Client: How does a minibinder cover a helical surface where greasy side chains lie next to histidines and acids? My target is an HD-GYP domain-containing protein from the Rhizobium/Agrobacterium group.

Target sequence: MAAQGDVPDVVLDICLHHHERMDGKGYPKGLRGDQISMPVRISTICDVYDALTSKRAYKKAWSPKDAATIMLRQEGQFDRQLLKHFFYSLSF

Starting binder: NRAIERYKEKLRVLLEILKDLARQFLERMRLTIEAKEAGDEEAAERYKEELFSLIRSNSTYFREFLHIARELIEALARQ

Consultant: It has to bury the nonpolar patches without stranding the polar groups. Your design, our first template, lays two helices across that surface. All structures and binding effects here are computed, not measured.

Client: What does A69→I do in the binder's second helix?

Consultant: Predicted binding is weaker. A69 rests against target C15, and with isoleucine the complex cannot be placed reliably. A branched side chain may be too bulky there. The template keeps alanine.

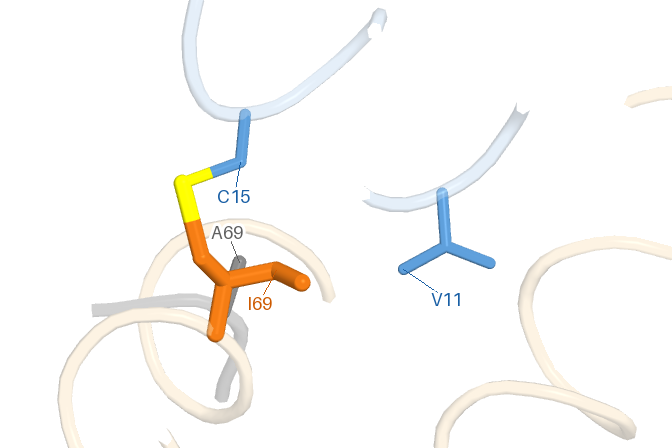
Binder edit A69→I beside target V11 and C15, with the old side chain gray, the new one orange and target residues blue. In every panel, a dashed line is a polar contact in that particular model; only those that persist from model to model count as bonds in the text.

Client: And L18→V, in the first helix?

Consultant: That is predicted to be advantageous. Leucine only grazes target P39 and S43, and valine grazes just S43. Elsewhere, binder L26, L51 and N58 gain contacts with target M38, S89 and S43 respectively, while binder K8 leaves target V7. The smaller residue may let the helices settle differently. This candidate becomes the template.

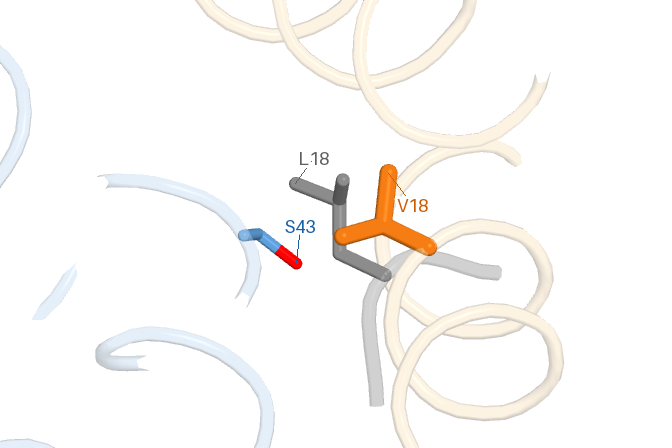
The L18→V edit with target S43.

Client: What about T32→I, S59→R and F65→E together?

Consultant: Predicted binding is much weaker. In the template, T32 touches target S89, S59 hydrogen-bonds to target D47 and D50, and F65 lies against target I14. The candidate has no dependable bound arrangement, so I cannot single out a cause. We leave the set behind.

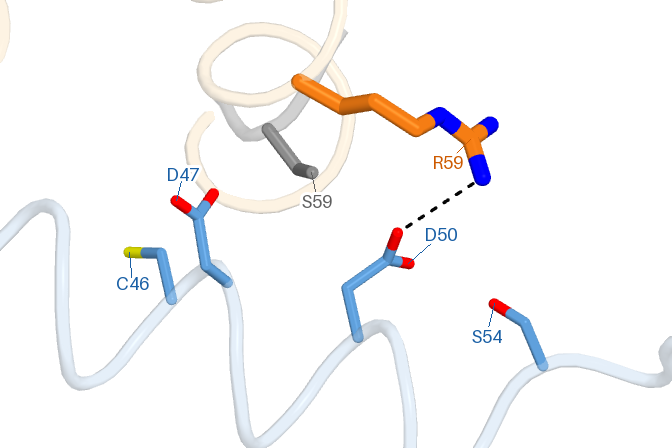
The S59→R edit with target C46, D47, D50 and S54.

Client: How does T32→I fare alone?

Consultant: It is predicted to be damaging. Isoleucine still touches target S89, but binder K36 stops packing against target Y88, and the recently gained contacts of binder L26 and L51 disappear. New ones, including a hydrogen bond from binder K48 to the backbone of target L90, apparently do not compensate. The template is unchanged.

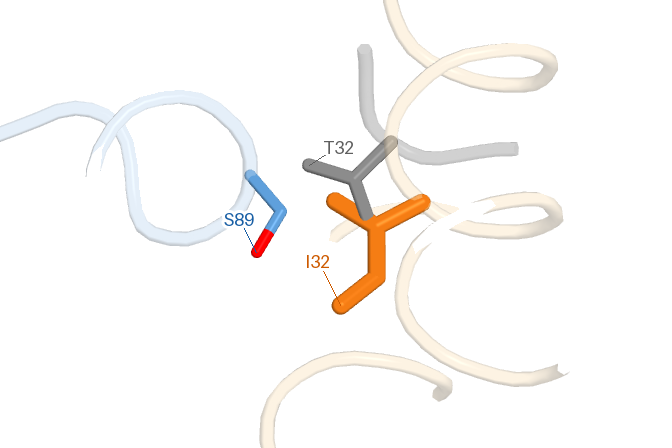
The T32→I edit next to target S89.

Client: Suppose I pair I33→V with S59→R.

Consultant: The pair is predicted to be severely damaging, and is not kept. I33 sits against target H85, Y88 and S89, and S59 bonds to the two target aspartates, but no trustworthy complex emerges with the replacements. Both sets containing R59 have fared badly, which raises suspicion without isolating it.

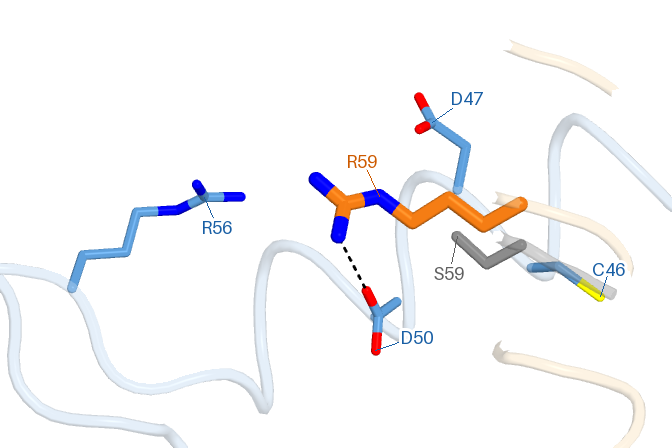
The S59→R edit among target C46, D47, D50 and R56.

Client: What happens with F52→L and N58→I, both in the second helix?

Consultant: Predicted binding is stronger. L52 keeps the phenylalanine's contact with target L90 but lets go of target F92. I58 gives up the asparagine's hydrogen bond to target S43 and packs against both S43 and C46. Nonpolar cover may suit that spot better than a buried amide, though either edit could be responsible. Both enter the template.

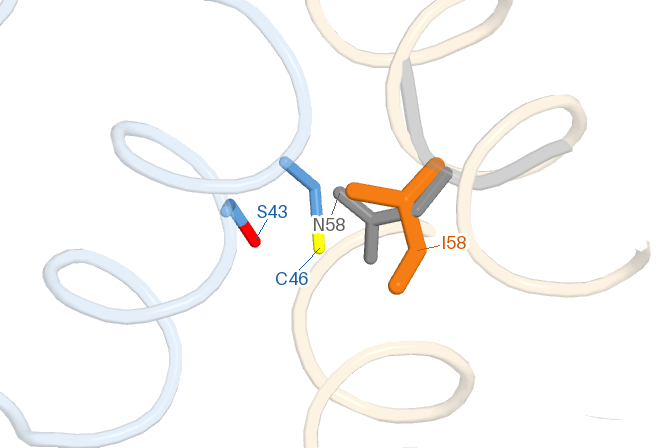
The N58→I edit with target S43 and C46.

Client: Does F25→Y matter?

Consultant: It is predicted to be tolerated, with no clear gain. Either ring lies against target I42, C46 and F86, and the added hydroxyl finds no hydrogen bond across the interface. The ring seems to do the work, so F25 stays.

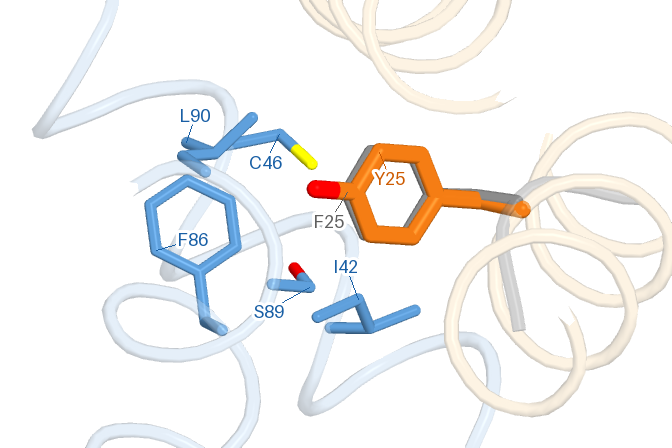
The F25→Y edit amid target I42, C46, F86, S89 and L90.

Client: And removing a hydroxyl, with S59→A?

Consultant: Predicted binding is about the same. Alanine loses the hydrogen bonds to target D47 and D50 but still touches D50, and binder R63 gains a bond to the backbone of D47. The serine's bonds appear dispensable, perhaps because water serves those acids equally well. The template retains serine.

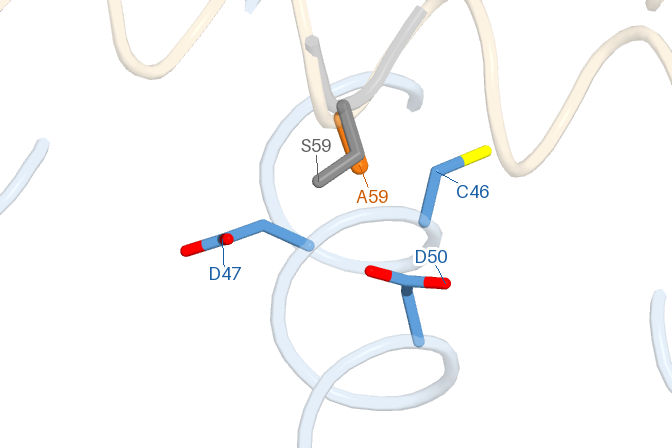
The S59→A edit near target C46, D47 and D50.

Client: What of I33→V with K36→A, late in the first helix?

Consultant: They are predicted to be tolerated. V33 keeps target Y88 and S89 and exchanges H85 for F92. A36 also touches F92, giving up the lysine's contact with target Y88 and its bond to the backbone of S91. Binder K48 picks up a backbone bond to target F92, so this edge seems able to rearrange. Neither edit is carried forward.

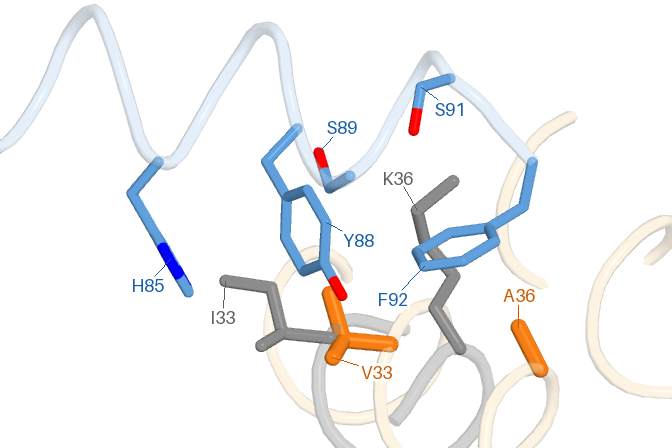
The I33→V and K36→A edits with target H85, Y88, S89, S91 and F92.

Client: How about combining T32→I, I55→V and F65→E?

Consultant: Predicted binding is stronger, making this the template. I32 stays on target S89. V55 holds target C46 and F86 but releases Y49 and L90, and E65 only brushes target I14, where phenylalanine covered V11 and I14. Along the first helix, binder K8, L15 and A22 gain target V7, V11 and I42 respectively, although a few other contacts vanish.

Client: Why would shedding contacts have that effect?

Consultant: Trimming the second helix might let the first seat more closely, but no single edit can take the credit. T32→I alone is predicted to be damaging on an earlier template, so its effect may depend on its neighbors.

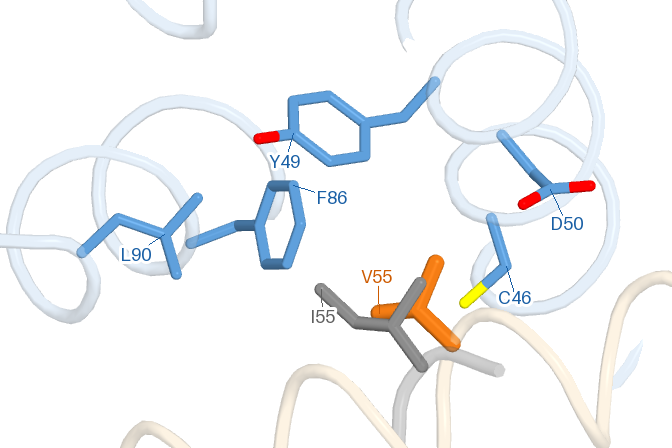
The I55→V edit with target C46, Y49, D50, F86 and L90.

Client: What do L15→M, E45→Q and S59→R do together?

Consultant: Predicted binding is essentially unchanged, so the template stands. M15 touches target V10, V11 and I14, as leucine does, and Q45 skims target F92, where glutamate has no lasting contact. R59 replaces serine's hydrogen bond to target D47 with salt bridges to D47 and D50, but also approaches the like-charged target R56, which may offset them. Arginine can therefore fit here, and its earlier showings may reflect the accompanying edits or the older template.

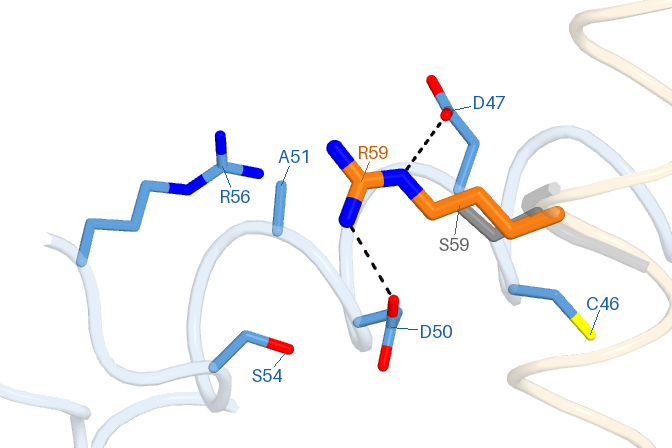
The S59→R edit facing target D47, D50, A51 and R56.

Client: Next, L66→Y?

Consultant: It is predicted to be tolerated. Tyrosine keeps leucine's contact with target H18 and reaches target H19, forming a hydrogen bond. That bond may only repay the cost of shedding water. We keep leucine.

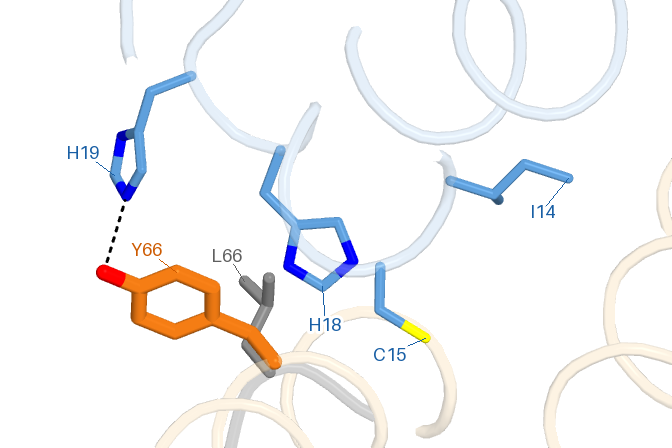
The L66→Y edit with target I14, C15, H18 and H19.

Client: And L15→M by itself?

Consultant: Predicted binding holds level. Leucine spans target V10, V11 and I14, whereas methionine here touches only I14. Both methionine candidates suggest that this patch accepts a different nonpolar shape. L15 remains.

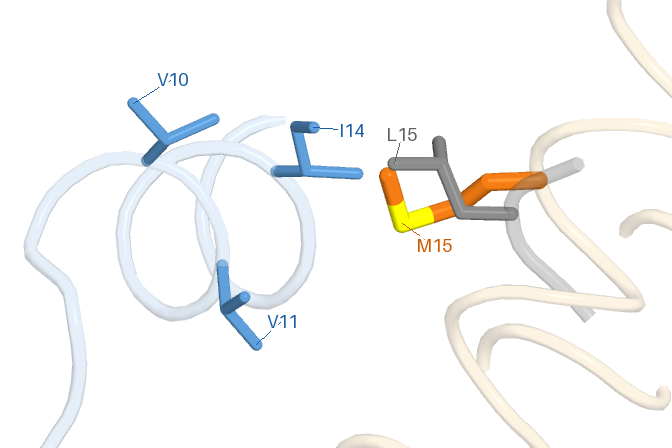
The L15→M edit against target V10, V11 and I14.

Client: What about E41→F with L66→I?

Consultant: The pair is predicted to be neutral and is not adopted. Neither residue at binder position 41 engages the target consistently, and I66 touches target H18 just as leucine does. Several sizable side chains seem able to cover that histidine.

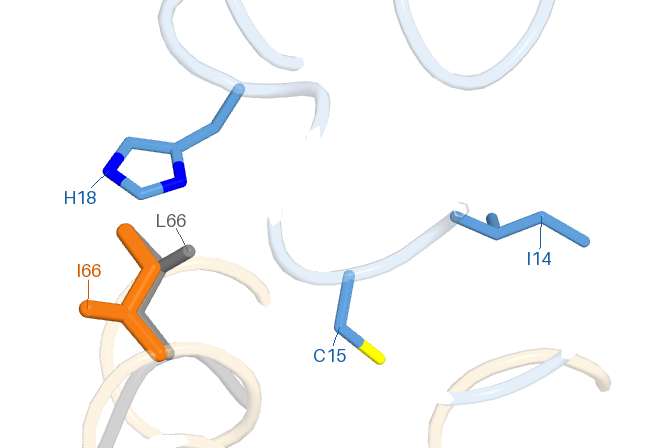
The L66→I edit beside target I14, C15 and H18.

Client: Does L11→I change anything?

Consultant: Predicted binding barely moves. Leucine packs against target V11 and C15, while isoleucine merely grazes target I14. Binder L72 and I73 take over V11 and C15, which may make up the loss. The template keeps L11.

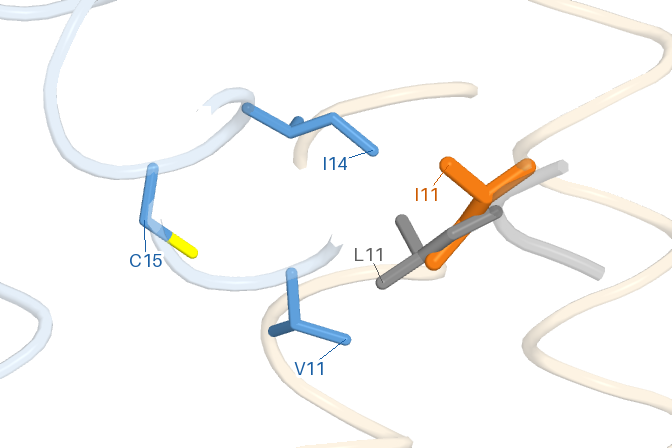
The L11→I edit with target V11, I14 and C15.

Client: And K19→R, L26→F and F62→I as a set?

Consultant: Predicted binding is weaker, so the set is dropped. R19 loses the lysine's contact with target P39, while F26 adds target M38 and L82 to leucine's I42. F62 spans target I14, H18, S43 and D47, but isoleucine reaches only S43. Losing that broad ring is a plausible cause, though the edits are not separated.

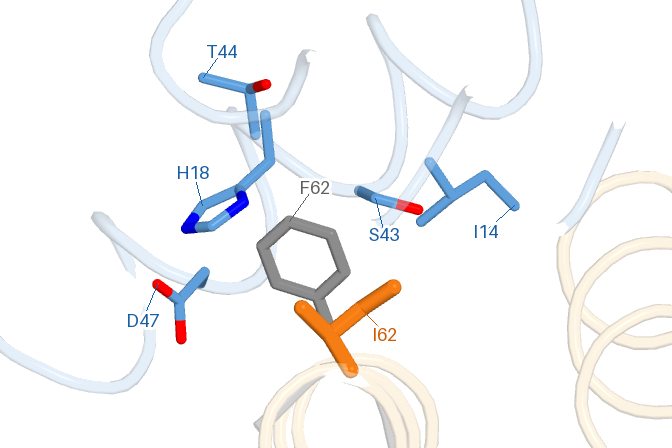
The F62→I edit with target I14, H18, S43, T44 and D47.

Client: Which design comes out best overall?

Consultant: The template carrying L18→V, T32→I, F52→L, I55→V, N58→I and F65→E. Its predicted binding is much stronger than the starting design's, and its interface is modelled with confidence.

Final binder: NRAIERYKEKLRVLLEIVKDLARQFLERMRLIIEAKEAGDEEAAERYKEELLSLVRSISTYFREELHIARELIEALARQ

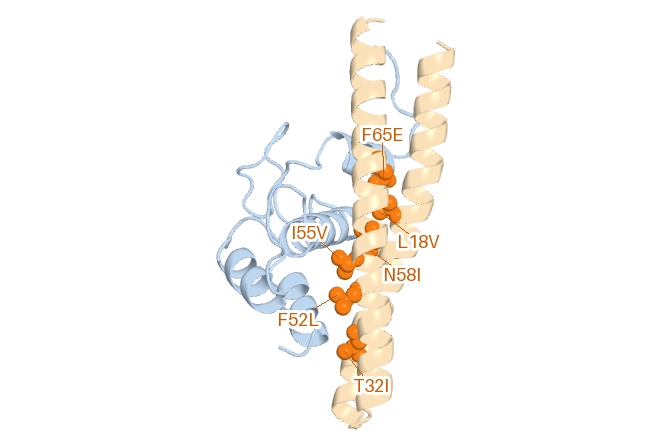
The whole final complex, with the target pale blue, the binder pale orange and side chains that differ from the start as orange spheres.

Client: So what does this target want from a binder?

Consultant: The predictions favor a nonpolar core of moderate bulk. An aromatic ring at binder position 25 and aliphatic residues at 55 and 58 cover target I42, S43, C46 and F86, while binder L52 meets target L90. Binder L11 and L15 cover the patch around target V11, and phenylalanine at 62 is worth keeping across target I14 and H18. Binder R63 pairs with target D47, but extra polar bonds at 59 or 66 bring no clear predicted gain.

The predictions also favor small side chains at binder positions 18 and 69. Avoid isoleucine at 69, and be wary of introducing I32 alone. Judge edits at 32, 59 and 65 in context, because the same substitution appears in candidates with very different predicted outcomes.